# A nanobody against a Bacillales WYL domain protein

The nanobody covers a surface built mostly from β-strands on its target, a WYL domain-containing protein from Bacillales. Arginines crowd this face, interspersed with tyrosines, an aspartate and a nonpolar patch of proline and isoleucine. All structures and binding effects described here are inferred by computation, not observed in experiments.

Target sequence: MNGLLKRSLESGEILEMIYLSNKNQLSQRKIKVVDISSNTFRAYCFTRRQPRIFRISNVLSIGPERKKFWEGAAG

Starting nanobody: QLQLVESGGGLVQAGGSLRLSCTASGSAFMMGWFRQGPGKEREFVAVIYIRYGKAYYVDSVKGRFTISRDNAKNTLYLQMNSLKSEDTAVYYCAAAEGIDSDFGYWGKGTRVTVSS

This is the structural model for those sequences.
């Protein structure tokens, strides 16, 4: 995971992640990492169009943006 | 409930400067500025991570806008220099009260109009 976060930070690569918040809310998010700490990272979230702090332990899955076509996820 | 009150908006000529202020009723982990131009969706402008002290900007304002905070007055600032007509918008102060939170607190906004 830290390698993917570092690559996004350095290159601007967009990542796609499934995130479980401390309030037990699942979300799928497209992000660009802007800073990394030991237990958290900061990113711009394209899905919500805002920056946010994420807990590393709350990331359920993460990888490079996979789809070329965005119309396959209607909403 | 965290309350945010913006001020400092107005009419300014292109190339001019303006400083926006946002007074907060309490503490937040992140504070920032968003804006909504005519016929556009609200967009991110700048954020400051309160305990960390770092700032992050949308590319279109880098080098022209500076976000800062006065901890003693619990006030957030946005210094806007070299203003362009495309900076015309209602500017909103926003806050996230904790780690692992989206922005959940919003001011009513202050209007900035940049004339040519």

Residues are numbered sequentially along each chain, not by an antibody scheme, and CDR1, CDR2 and CDR3 are the nanobody's variable loops. Each candidate makes one edit to the parent sequence, meaning the best design so far, and is compared with it.

## The start of CDR2

What does alanine in place of the binder's Tyr49 do? The candidate ranks worse. In the parent sequence, the tyrosine lies against the target's Arg42 and Ile53. Alanine's methyl group probably cannot span that space, although the new complex is too uncertain to show its contacts.

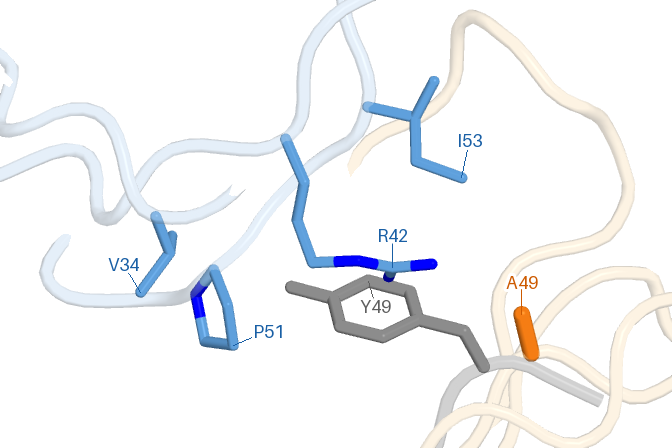
Alanine in place of Tyr49, with the old side chain gray, the new one orange, and target residues Val34, Arg42, Pro51 and Ile53 blue. Dashes in these pictures mark polar contacts in a single prediction; only those that persist from model to model count as bonds in the text.

How does arginine in place of Tyr49 fare? It is predicted to bind worse, and no reliable binding position emerges. Arginine has the length that alanine lacks, but it would bring positive charge near the target's Arg42 and may substitute poorly for a broad ring. Tyr49 stays.

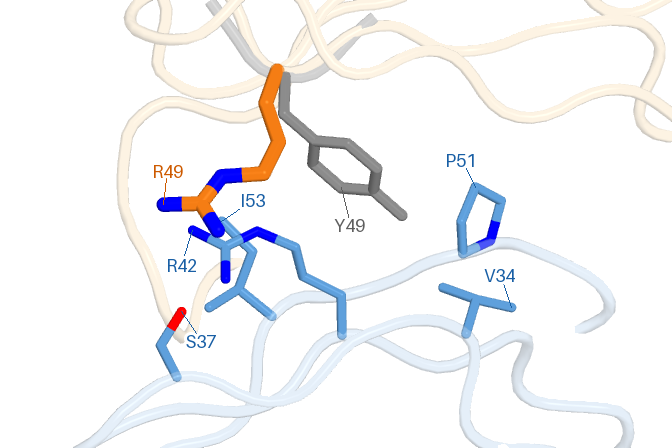
Arginine in place of Tyr49, overlaid on the parent's pose near target Arg42, Pro51 and Ile53.

## The CDR3 loop

What happens with asparagine in place of the binder's Asp100? This candidate ranks far worse. The aspartate hydrogen-bonds to the target's Tyr19 and the backbone of Asn22, rests against Ser21, and holds Arg52 through a salt bridge and a backbone hydrogen bond. The variant cannot be placed with confidence, but asparagine is so similar in shape that the missing charge is a likely cause.

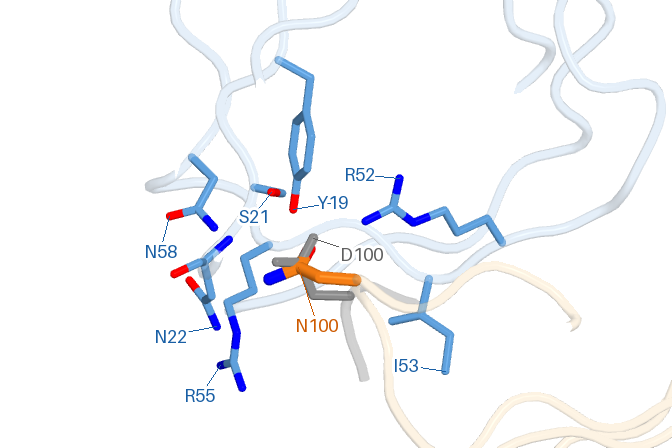
Asparagine in place of Asp100, overlaid on the parent's pose near target Tyr19, Ser21, Asn22 and Arg52.

And arginine in place of the neighboring Ser101? Predicted binding is worse, so serine remains. It only grazes the target's Arg52, and where the new side chain would settle is unclear. A long, positive residue may be unwelcome so close to a target arginine.

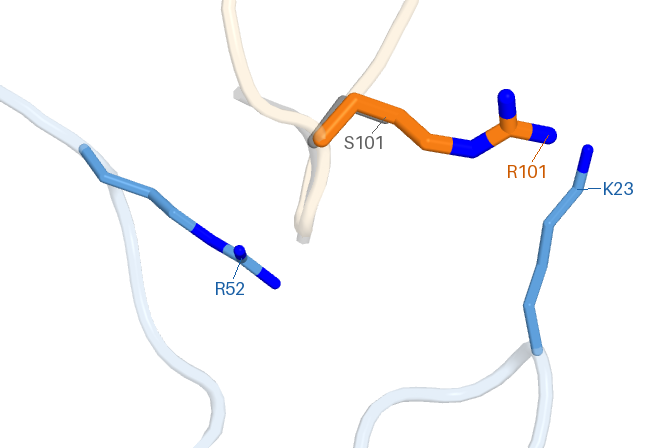
Arginine in place of Ser101, beside target Lys23 and Arg52.

## The framework face and the base of CDR3

How does leucine in place of the binder's Val47 compare? It ranks worse. This framework valine touches the target's Pro51, while the leucine variant has no dependable arrangement on the target. Both side chains are nonpolar, which suggests that the difficulty is size or branching.

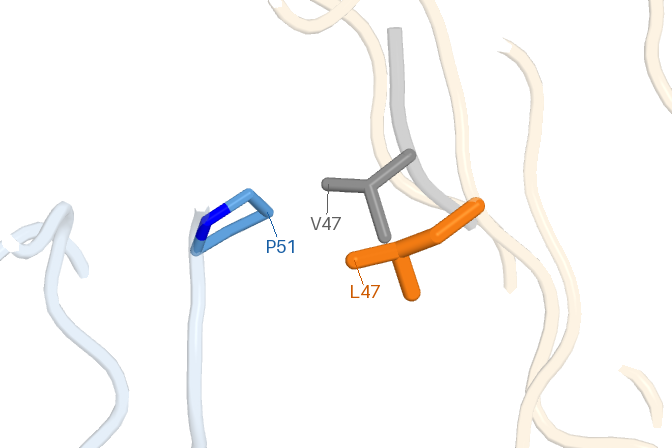
Leucine in place of Val47, beside target Pro51.

What about tryptophan in place of Val47? This candidate is also predicted to bind worse, and valine is retained. The new contacts are uncertain, but a bulky indole plausibly crowds the spot where valine meets the target's Pro51.

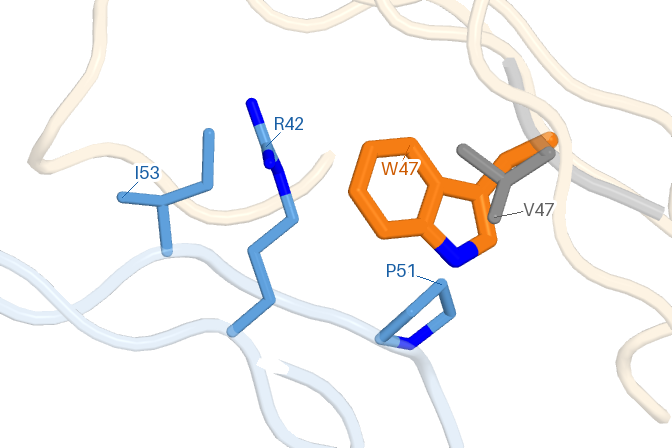
Tryptophan in place of Val47, near target Arg42, Pro51 and Ile53.

What follows from isoleucine in place of the binder's Tyr56? The ranking is worse. From the strand after CDR2, tyrosine leans on the target's Val34. Isoleucine suits a valine neighbor chemically, so it may lack the ring's reach or flat shape, though the model is too unsettled to say.

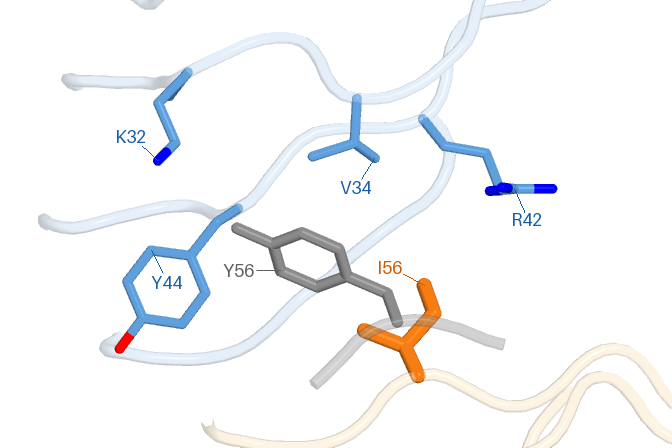
Isoleucine in place of Tyr56, near target Lys32, Val34, Arg42 and Tyr44.

Does tyrosine in place of the binder's Phe103 make a difference? Yes, it ranks worse. At the base of CDR3, phenylalanine sits against the target's Gln50 and Pro51, and its backbone hydrogen-bonds to Gln50. The variant yields no trustworthy complex, perhaps because the added hydroxyl finds neither room nor a polar partner.

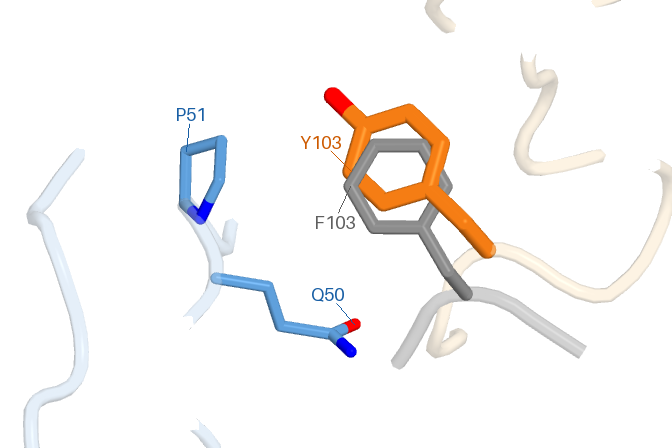
Tyrosine in place of Phe103, beside target Gln50 and Pro51.

Where does threonine in place of the binder's Ala55 rank? It ranks better and becomes the parent sequence. Neither residue makes steady contact with the target. Elsewhere, the binder gains packing from Met30 to target Pro51, from Lys54 to target Asp35, and from Tyr56 to target Tyr44. Threonine favors β-strands and may steady this one, but the contacts give no direct explanation.

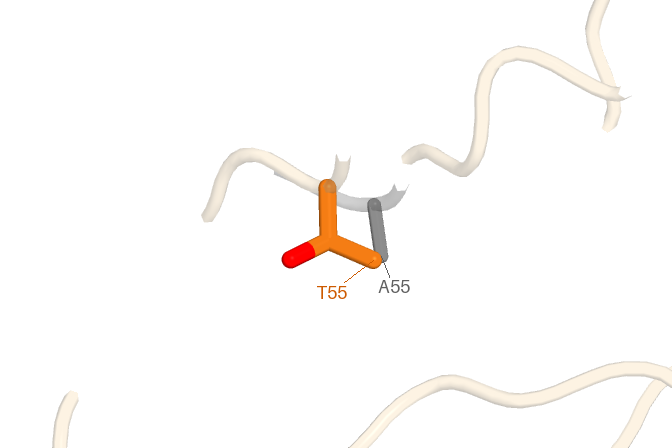
Threonine in place of Ala55, with no target residue near enough to draw.

## CDR3 side chains

With Thr55 carried forward, what does serine in place of the binder's Phe103 do? Predicted binding is far worse, and the complex is poorly defined. Serine could in principle keep the backbone hydrogen bond to the target's Gln50, so the likelier loss is the ring that covers Gln50 and Pro51.

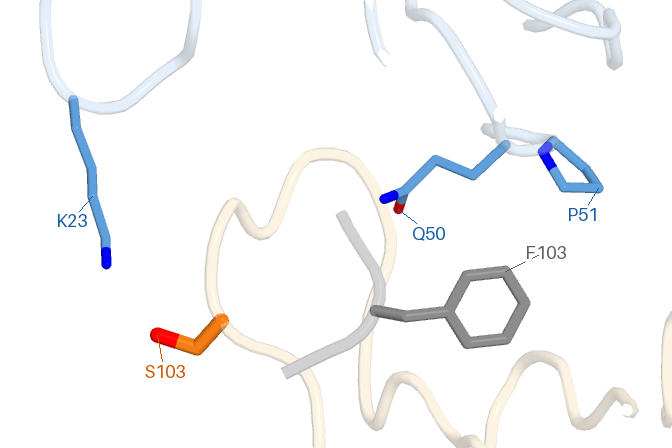
Serine in place of Phe103, overlaid on the parent's pose near target Gln50 and Pro51.

How does threonine in place of the binder's Asp100 fare? It ranks far worse, with no clear docking position. In this parent sequence, the aspartate has its earlier contacts plus a backbone-to-backbone hydrogen bond with the target's Ile53. Threonine can form hydrogen bonds, but it cannot replace the salt bridge to target Arg52.

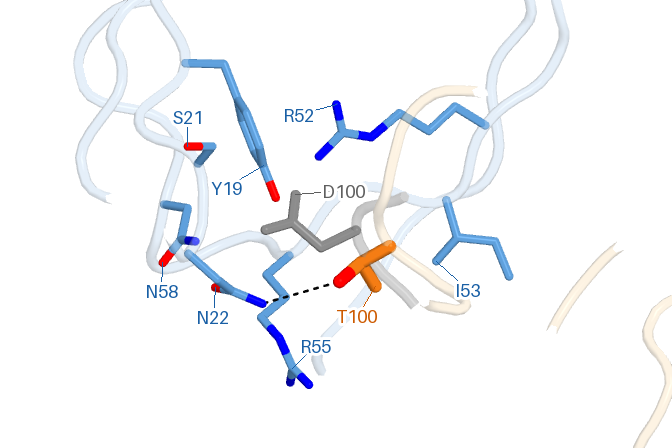
Threonine in place of Asp100, near target Tyr19, Asn22, Arg52 and Ile53.

And serine in place of Asp100? This too ranks far worse, and its contacts cannot be read reliably. Serine lacks threonine's branch, so crowding alone is an unlikely explanation. Both give up the carboxylate that engages the target's Tyr19, Asn22 and Arg52.

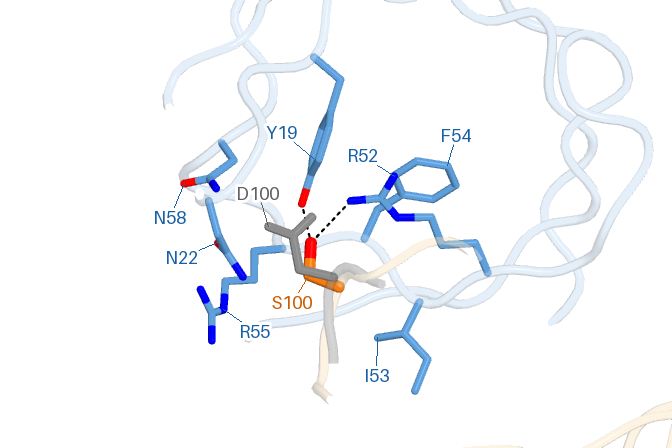
Serine in place of Asp100, near target Tyr19, Asn22, Arg52 and Ile53.

What comes of histidine in place of the binder's Phe103? The candidate is predicted to bind far worse, and its placement is doubtful. Histidine keeps a flat ring, but a smaller and more polar one, which probably makes a poor cover for the target's Gln50 and Pro51.

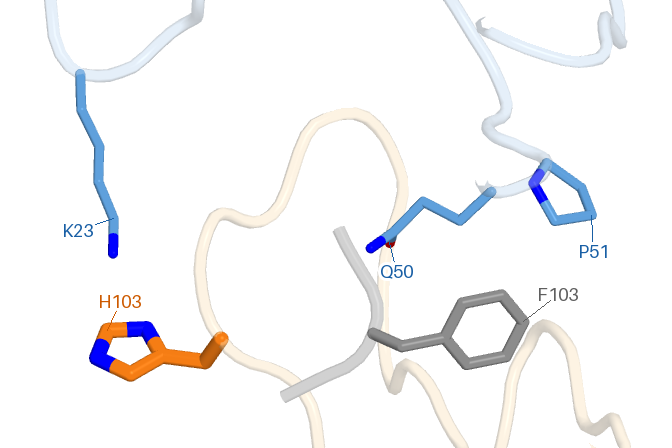
Histidine in place of Phe103, overlaid on the parent's pose near target Gln50 and Pro51.

How does isoleucine in place of the binder's Asp100 compare? It ranks far worse, leaving the parent sequence unchanged. No convincing complex emerges, but the edit would put hydrocarbon among the target's Tyr19, Asn22 and Arg52, presumably depriving their polar groups of a partner.

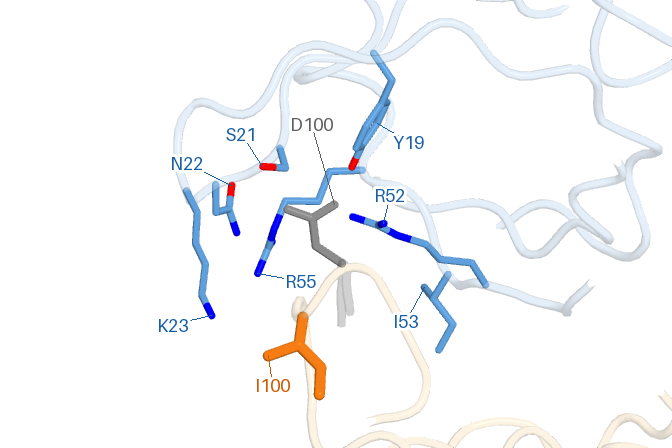
Isoleucine in place of Asp100, overlaid on the parent's pose near target Tyr19, Ser21, Asn22 and Arg52.

## CDR1, CDR2 and the adjoining strand

What is the effect of valine in place of the binder's Phe29? The candidate ranks better, and Val29 joins Thr55 in the parent sequence. This CDR1 position touches the target's Ile53 both before and after. Binder Tyr49 gains a hydrogen bond to the backbone of target Ala43, while binder Met30 loses contact with Ile53. The smaller residue may let the loops settle differently, though these mixed changes do not establish a cause.

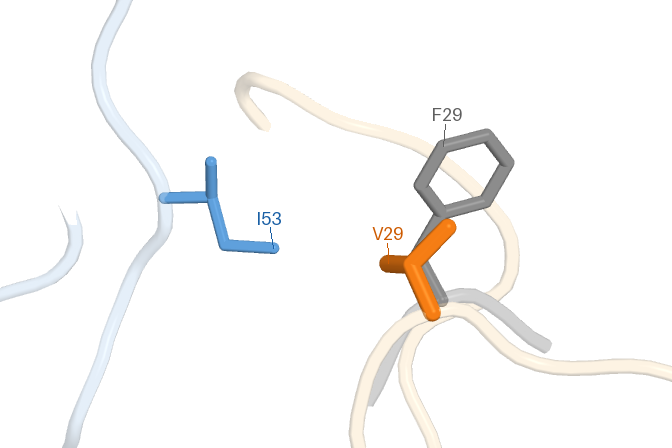
Valine in place of Phe29, beside target Ile53.

What about histidine in place of the binder's Lys54? It ranks worse, so lysine stays in CDR2. Lysine rests against the target's Asp35, whereas histidine hydrogen-bonds to it. Binder Asp102 gains a salt bridge to target Arg29, and binder Tyr49 loses its bond to target Ala43. A mostly neutral histidine may complement Asp35 less well than a positive lysine does.

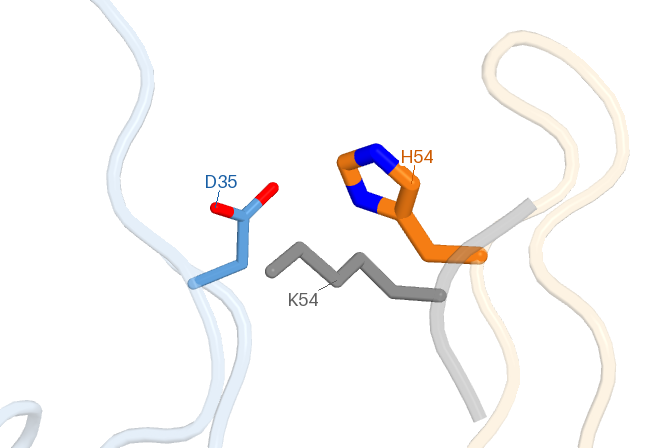
Histidine in place of Lys54, beside target Asp35.

How does methionine in place of the binder's Val47 fare? Predicted binding is far worse, and the variant's position on the target is unresolved. Methionine is flexible, yet like leucine and tryptophan it is larger than valine. Together they suggest that there is little spare room against the target's Pro51.

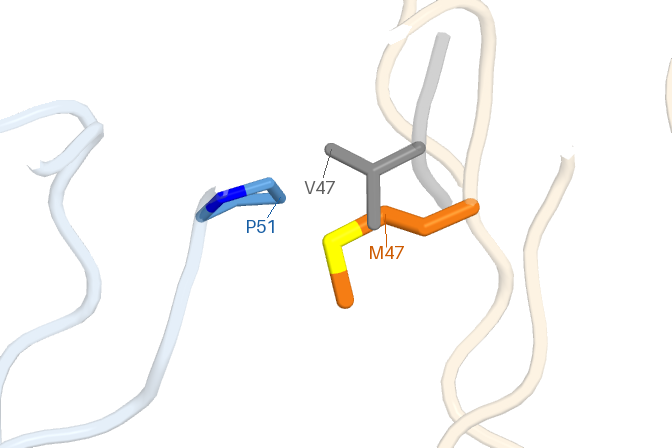
Methionine in place of Val47, beside target Pro51.

What happens with aspartate in place of the binder's Tyr52? It ranks far better and is carried into the parent sequence. Where the CDR2 tyrosine lies against the target's Arg42, aspartate forms a salt bridge with it. That attraction appears to outweigh the like charge of target Asp35 close by, perhaps helped by a salt bridge gained between Asp35 and binder Lys54. The binder's own Arg42 also gains a backbone hydrogen bond to target Arg49, while binder Tyr49, Tyr56 and Ile99 lose contacts with target Ala43, Lys32 and Thr40, respectively.

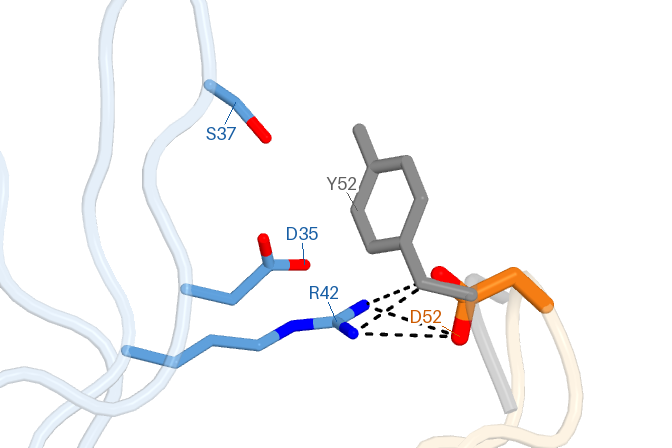
Aspartate in place of Tyr52, near target Asp35, Ser37 and Arg42.

Where does proline in place of the binder's Tyr49 rank? It ranks far worse, and tyrosine is kept. Proline still touches the target's Arg42 but no longer reaches Ile53. Binder Lys54 gains a backbone hydrogen bond to that arginine, while binder Asp52 loses its salt bridge to it. As with alanine and arginine, the missing aromatic ring probably matters, and proline may also distort the strand.

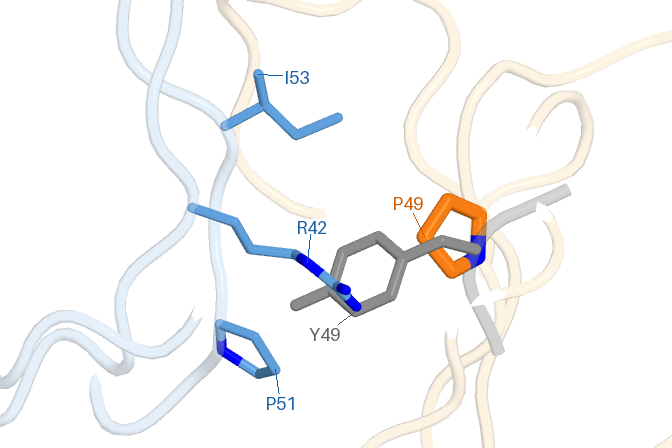
Proline in place of Tyr49, near target Arg42, Pro51 and Ile53.

## The interface as a whole

The best design carries valine in place of Phe29, aspartate in place of Tyr52 and threonine in place of Ala55. It ranks far better than the starting nanobody, and its interface is predicted with confidence.

Its sequence: QLQLVESGGGLVQAGGSLRLSCTASGSAVMMGWFRQGPGKEREFVAVIYIRDGKTYYVDSVKGRFTISRDNAKNTLYLQMNSLKSEDTAVYYCAAAEGIDSDFGYWGKGTRVTVSS

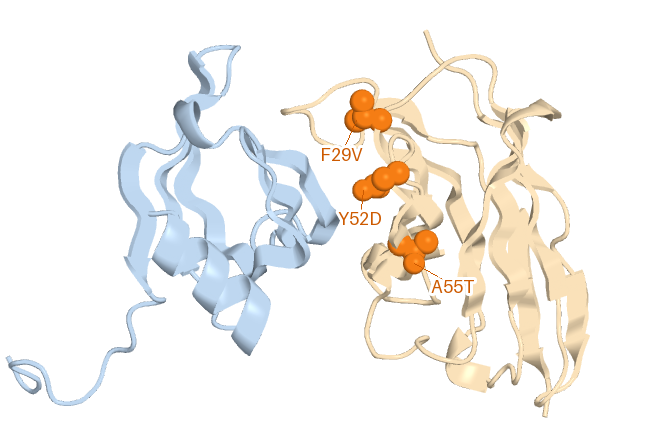
The whole final complex, with the target pale blue, the binder pale orange and the side chains that differ from the start as orange spheres.

The predictions favor a binder that meets this target's arginines with acidic side chains. Binder Asp100 pairs with target Arg52 amid hydrogen bonds, and every neutral replacement tried ranks far worse. Binder Asp52 pairs with target Arg42, while the positive Lys54 complements target Asp35. Binder Glu41 also reaches target Arg49, and Asp102 reaches target Arg48 and Arg52, though no edit tests these pairs.

Around the target's Pro51 and Ile53, the predictions favor closely fitted binder residues: compact valines at 29 and 47, tyrosine at 49 and phenylalanine at 103. They also prefer tyrosine at 56, over target Val34 and Tyr44, and threonine beside it at 55, whose effect seems indirect. They argue against neutralizing position 100, enlarging 47, placing arginine at 49 or 101, and replacing the rings at 49, 56 or 103, where even close relatives of Phe103 rank worse.